# Binder swaps against a HIT domain-containing protein

The target is a HIT domain-containing protein from Micrococcales.

Target sequence: MTECTLCAGNARPESALPPRERVRVTEHWRVIAHRSALPGWMLVFPRRHVESLADLTEGEAAELGAVLRAGTRALVDAVGADRSYVMQFSEGIRHLHFSLVPRMADLPADRRGAKIGAYNAQDTPLGEEERDRIALSLRSRWP

Starting binder sequence: GPSLEELQRALFYTGDPREVIPYLKEFAELAERSGDEKTAEQLRRVIKRLEEMGGLISDDMAFVIFAIAEDVVEAYERARRQ

All structures and binding changes here come from a model's prediction of each variant's interface, not from measurement.

## Round 1: R45P/I65S

Binder R45, in helix 3, hydrogen-bonds to target Q122, while I65, in helix 4, grazes target A121. Computed binding drops sharply, and the starting design remains the current lead. The variant cannot be placed confidently. Proline may disrupt helix 3, though either swap could be responsible.

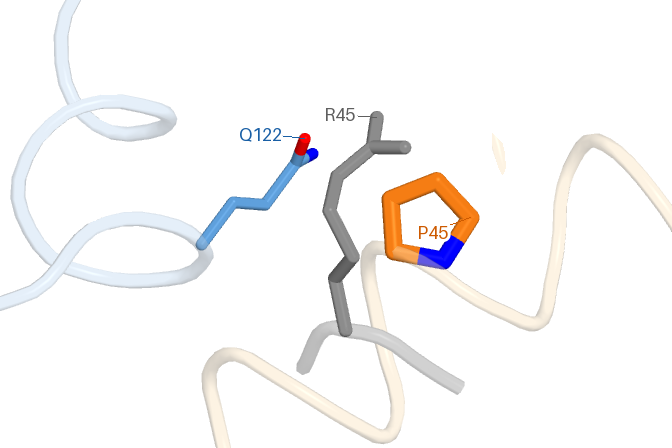
R45P laid onto the earlier pose beside target Q122, with the old side chain gray, the new one orange and the target blue. Each close-up shows one of several predicted models, with close polar atoms joined by dashes; only those that persist from model to model count as bonds in the text.

## Round 2: D59K

In binder helix 4, D59 rests against target F89 and S90 and hydrogen-bonds to the loop backbone at S90, E91 and G92. With lysine, computed binding goes down. No reliable pose emerges, plausibly because lysine cannot accept hydrogen bonds from backbone amides as a carboxylate can.

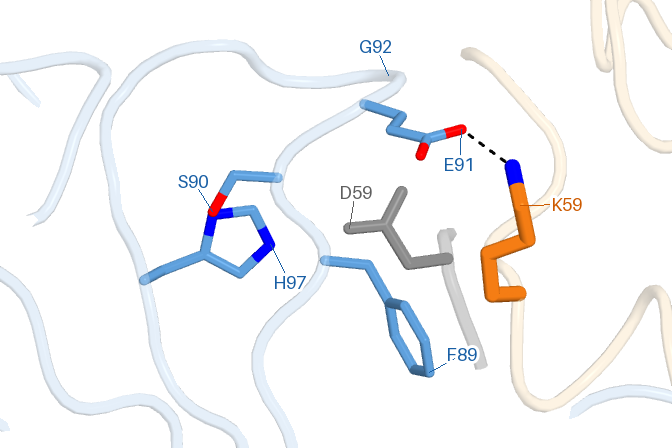
D59K with target F89, S90, E91, G92 and H97.

## Round 3: R49Q

Binder R49, in helix 3, lies against target A121, Q122, D123 and P125, bonds to the D123 backbone and sits near the similarly positive R35. Computed binding holds about steady, so the swap is not kept. Glutamine hydrogen-bonds to target R35, and relieved repulsion may offset the lost packing.

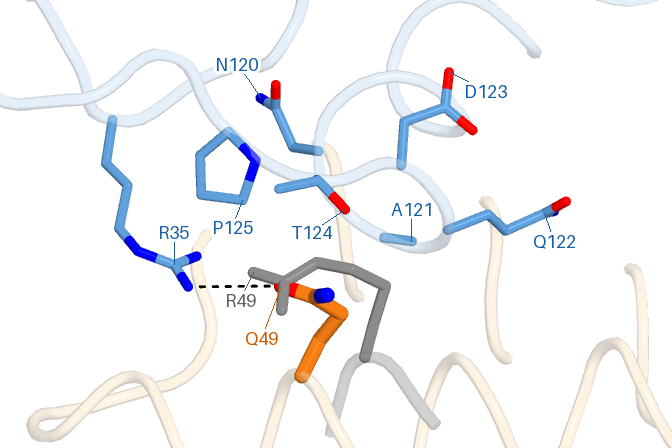
R49Q with target R35 and N120 through P125.

## Round 4: D59N/M61Y

Binder D59 holds the target's S90–G92 backbone, and its helix 4 neighbor M61 contacts target N120 and A121. The pair sends computed binding far down, leaving no trustworthy pose. Lost charge, tyrosine's bulk or both could be the cause.

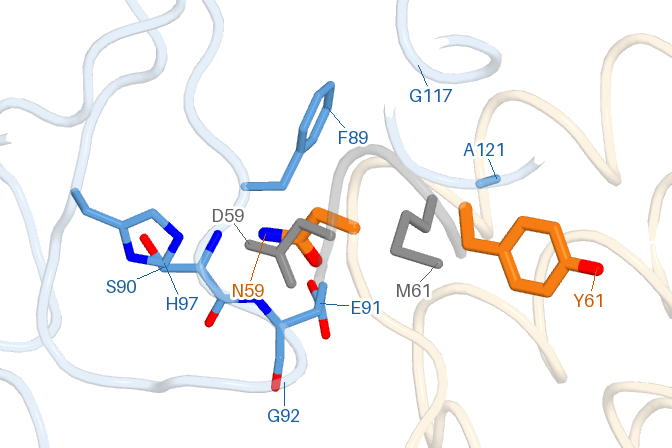
D59N/M61Y with target F89 through G92, G117 and A121.

## Round 5: Q42S/V46S

In binder helix 3, Q42 brushes target Q122 and V46 leans on target A121. Computed binding rises steeply, making this the current lead. S42 still only brushes Q122, but S46 hydrogen-bonds to the A121 backbone, and binder R45 settles against Q122. A small hydroxyl probably suits this exposed backbone, although neither swap is tested alone.

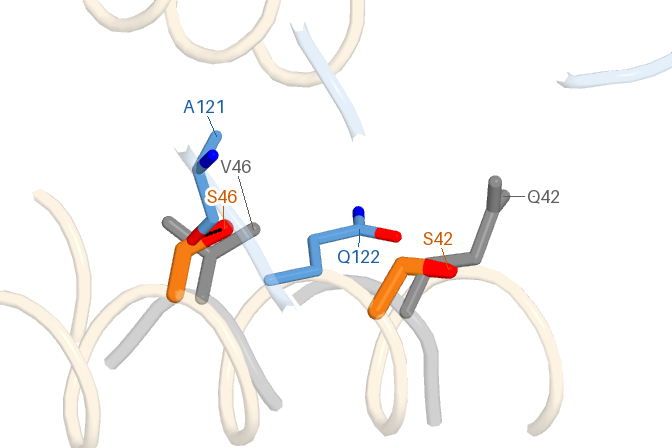
Q42S/V46S with target A121 and Q122.

## Round 6: R45K/V64L

Binder R45 bonds to and rests on target Q122, while V64, in helix 4, fits against target G117, A118 and A121. A large fall in computed binding follows, and the pose becomes uncertain. Leucine may crowd the target helix, but lysine's share cannot be separated.

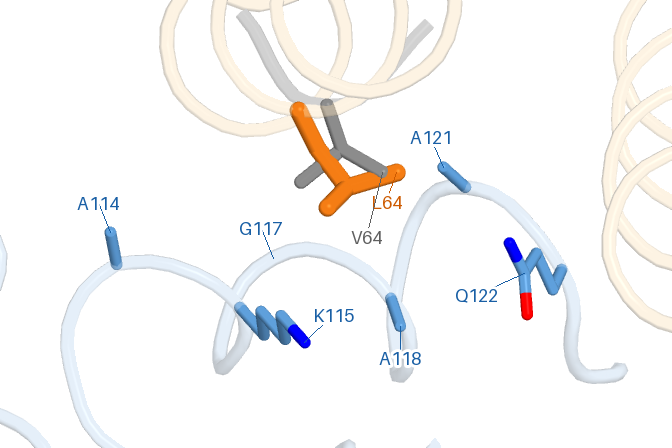
V64L with target A114, K115, G117, A118, A121 and Q122.

## Round 7: L56V

L56, in the binder loop before helix 4, makes glancing contact with target R35. Computed binding goes up, and V56 joins the current lead. Valine just reaches target I93, and binder D59 loses its packing against target F89. These contacts do not explain the gain.

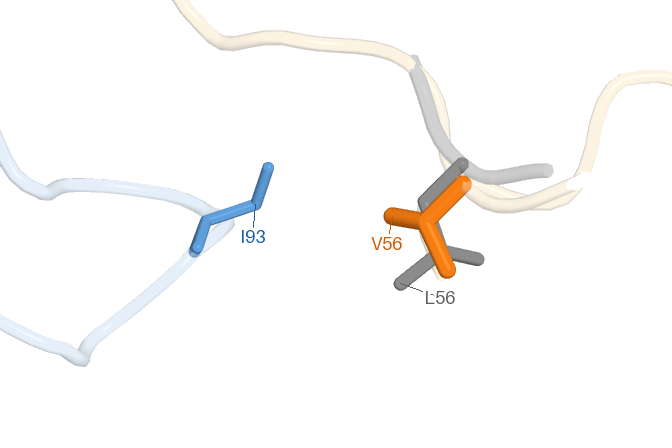
L56V with target I93.

## Round 8: S46N/D59M

Binder S46 bonds to the target's A121 backbone, and binder D59 to the backbone from S90 through I93. Computed binding goes down heavily, with no dependable placement. Methionine cannot reproduce the carboxylate's hydrogen bonds, a likely cost, and asparagine may also fit poorly.

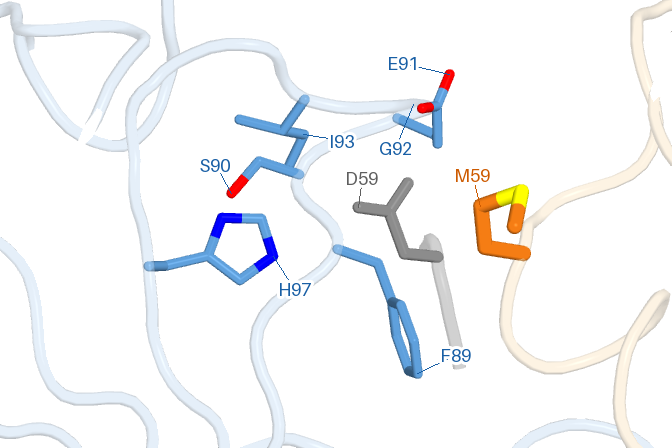
D59M with target F89 through I93 and H97.

## Round 9: D60E/V64A

In binder helix 4, D60 hydrogen-bonds to target H34 and N120 and lies against W41, while V64 covers target G117, A118 and A121. The result is a steep decline in computed binding.

E60 keeps those partners and adds target G117, but A64 loses A121. Binder S46 and R49 lose backbone hydrogen bonds, and binder R45 nears the positive target R111. The binder seems to shift, at a cost that a new salt bridge from its D71 to target K115 does not repay.

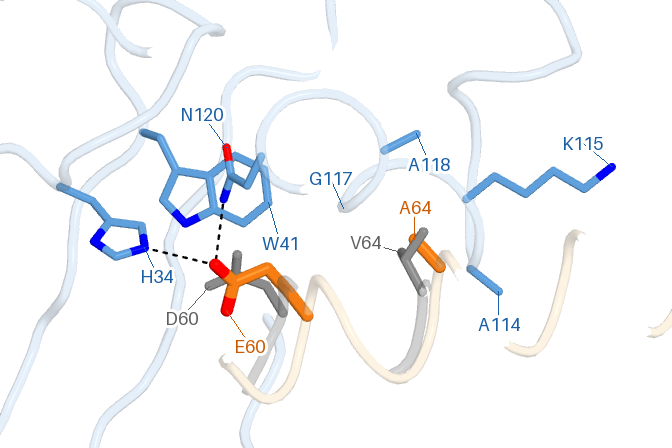
D60E/V64A with target H34, W41, K115, G117, A118 and N120.

## Round 10: S58E

Binder loop residue S58 lightly touches target H34 and I93. Computed binding falls a long way. Glutamate lies against H34 and hydrogen-bonds to it, but binder D59 loses its bond to the I93 backbone. The longer side chain may win its own contact by disturbing its neighbor's fit.

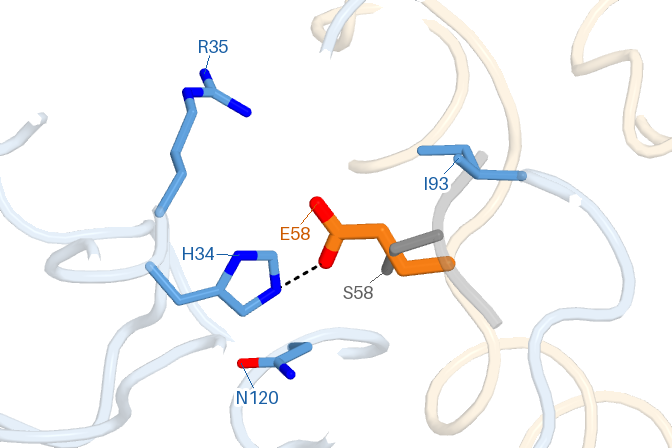
S58E with target H34, R35, I93 and N120.

## Round 11: S42Q/D60N

Binder S42 skims target Q122, and binder D60 engages target H34, W41 and N120. Together the swaps bring computed binding down. The restored Q42 rests on Q122, while N60 keeps its hydrogen bonds but loses packing against N120. Binder R45 again approaches target R111. That repulsion, the lost negative charge or the larger residue at 42 could each contribute.

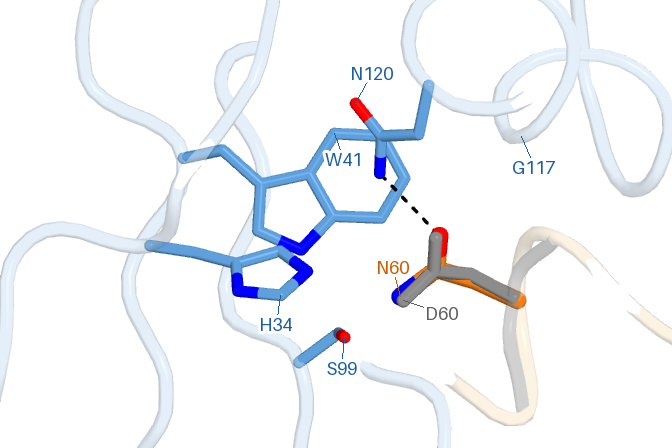
D60N with target H34, W41, S99, G117 and N120.

## Round 12: F63I/I65V

In binder helix 4, F63 lies against target F89 and E91, and I65 is marginally in contact with target A121. Computed binding plunges, and no pose is convincing. Losing the aromatic ring beside F89 is a plausible cause, though it is not isolated.

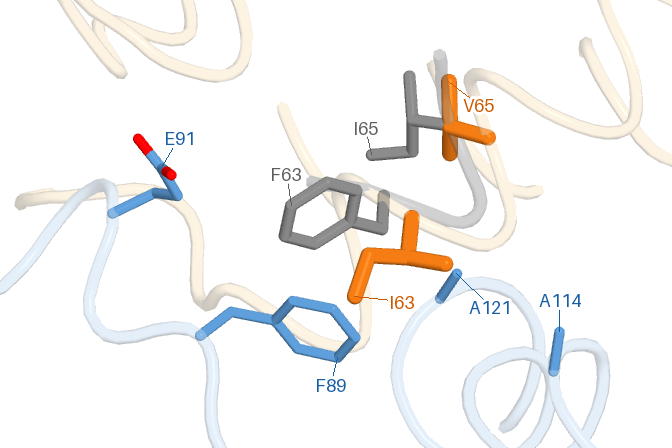
F63I/I65V with target F89, E91, A114 and A121.

## Round 13: V64A

Binder V64, seated on target G117, A118 and A121, is now swapped alone. Computed binding drops far below that of the current lead. Alanine trades A121 for target K115, and the binder's D71 salt bridge returns, as does the approach of its R45 to target R111. Binder D59 and D60 lose bonds to target I93 and H34, respectively. Valine apparently acts as a spacer that aligns helix 4, and its loss could suffice to explain round 9.

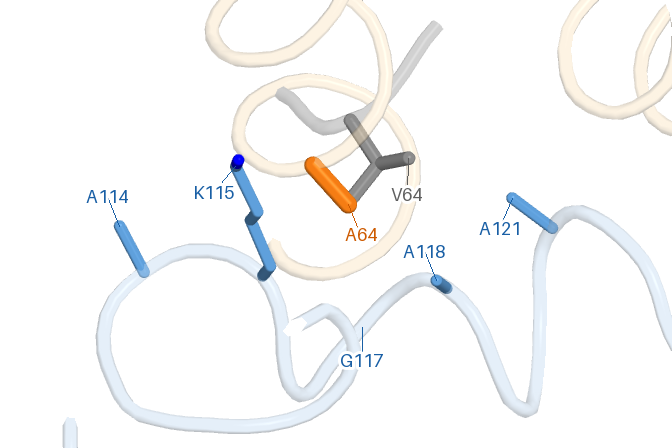
V64A with target A114, K115, G117, A118 and A121.

## Round 14: R45K/V56R

Binder R45 rests on target Q122, and binder V56 scarcely meets target I93. Computed binding climbs, and both swaps enter the current lead. K45 stays on Q122, while R56 lies along I93 and hydrogen-bonds to the target's G92 backbone. Binder F12 also gains contact with G92, though binder R49 leaves target Q122 and D123. Arginine's reach toward the loop may explain the gain, but lysine could contribute.

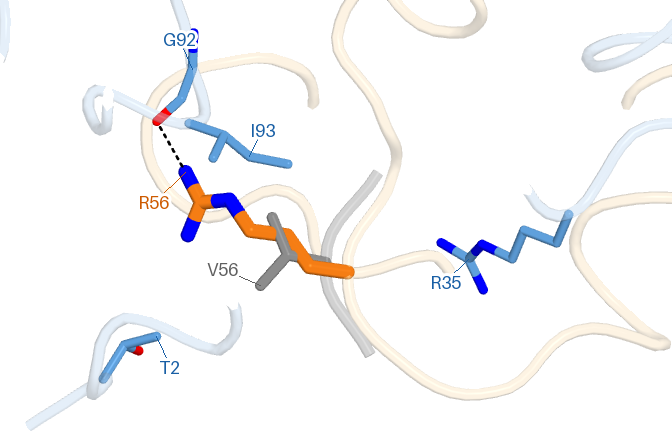
V56R with target T2, R35, G92 and I93.

## Round 15: S42K/D59F

Binder S42 sits at the edge of target Q122, and binder D59 grips the target's S90–I93 backbone. Computed binding goes down by a wide margin. K42 contacts Q122 and F59 contacts target F89, but the loop hydrogen bonds from position 59 vanish. Binder F12 leaves target E91 and G92, and binder G54 loses its backbone bond to target R35. Nonpolar packing appears a poor substitute for the aspartate's network.

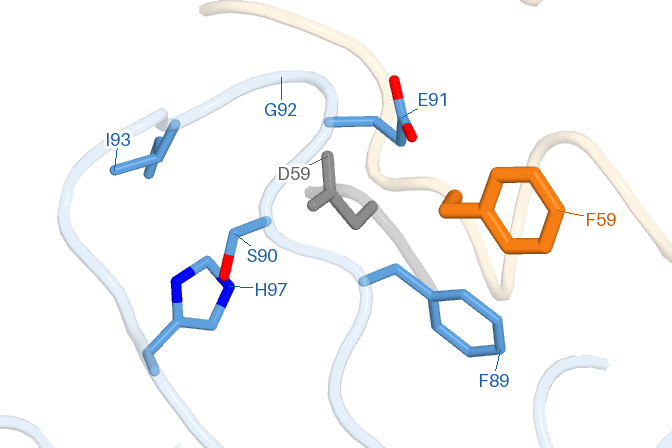
D59F with target F89 through I93 and H97.

## Round 16: K45S/G54E

Binder K45 leans on target Q122, and G54, in the binder loop, bonds through its backbone to target R35. Computed binding is essentially unchanged, so the current lead stands. S45 and E54 preserve both contacts, suggesting that neither contact requires the previous residue.

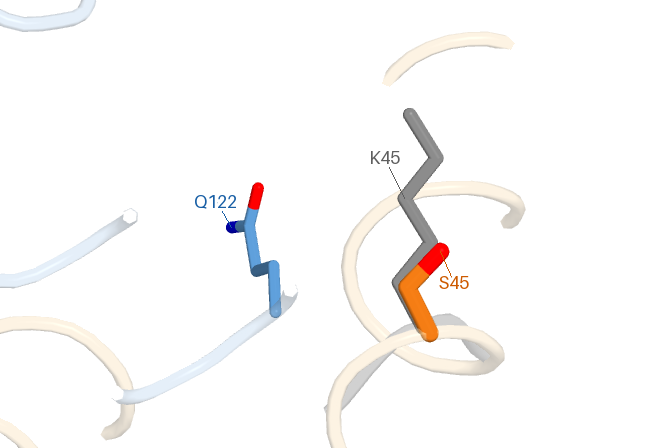
K45S with target Q122.

## The final design and what the target wants

The best design carries Q42S/R45K/V46S/L56R, from rounds 5, 7 and 14. Its predicted binding is far above that of the start, and its interface is modelled with confidence.

Final binder sequence: GPSLEELQRALFYTGDPREVIPYLKEFAELAERSGDEKTAESLRKSIKRLEEMGGRISDDMAFVIFAIAEDVVEAYERARRQ

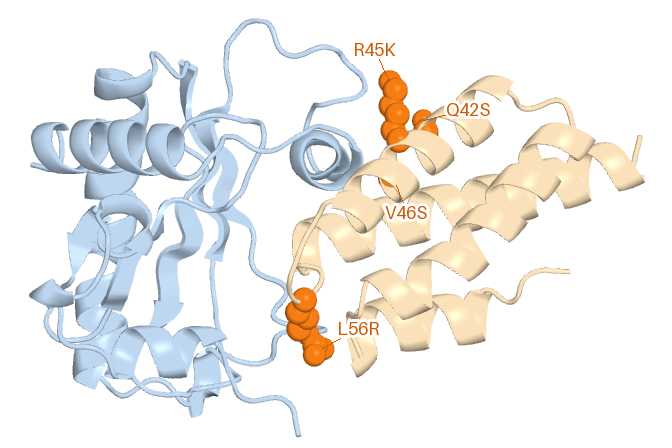
The final complex, with the target pale blue, the binder pale orange and side chains that differ from the start as orange spheres.

The predictions favor a closely fitted binder helix 4. Position 59 needs a short carboxylate facing the target's S90–I93 backbone, and position 64 a valine-sized nonpolar group on target G117, A118 and A121. Single swaps support both. Paired swaps suggest keeping binder D60 against target H34, W41 and N120, aromatic F63 against target F89, and nonpolar M61 and I65 by target A121.

Around this core, the favored designs reach more target backbone, with a small hydroxyl at binder 46 for A121 and an arginine at binder 56 for G92, though each arrives alongside another swap. Binder positions 45, 49 and 54 tolerate some polar alternatives.

The predictions argue against replacing binder D59, shrinking V64 or putting glutamate at 58, and less directly against leucine at 64 or proline in helix 3. Added contacts, even a salt bridge, bring no net gain in computed binding when the core fit is disturbed.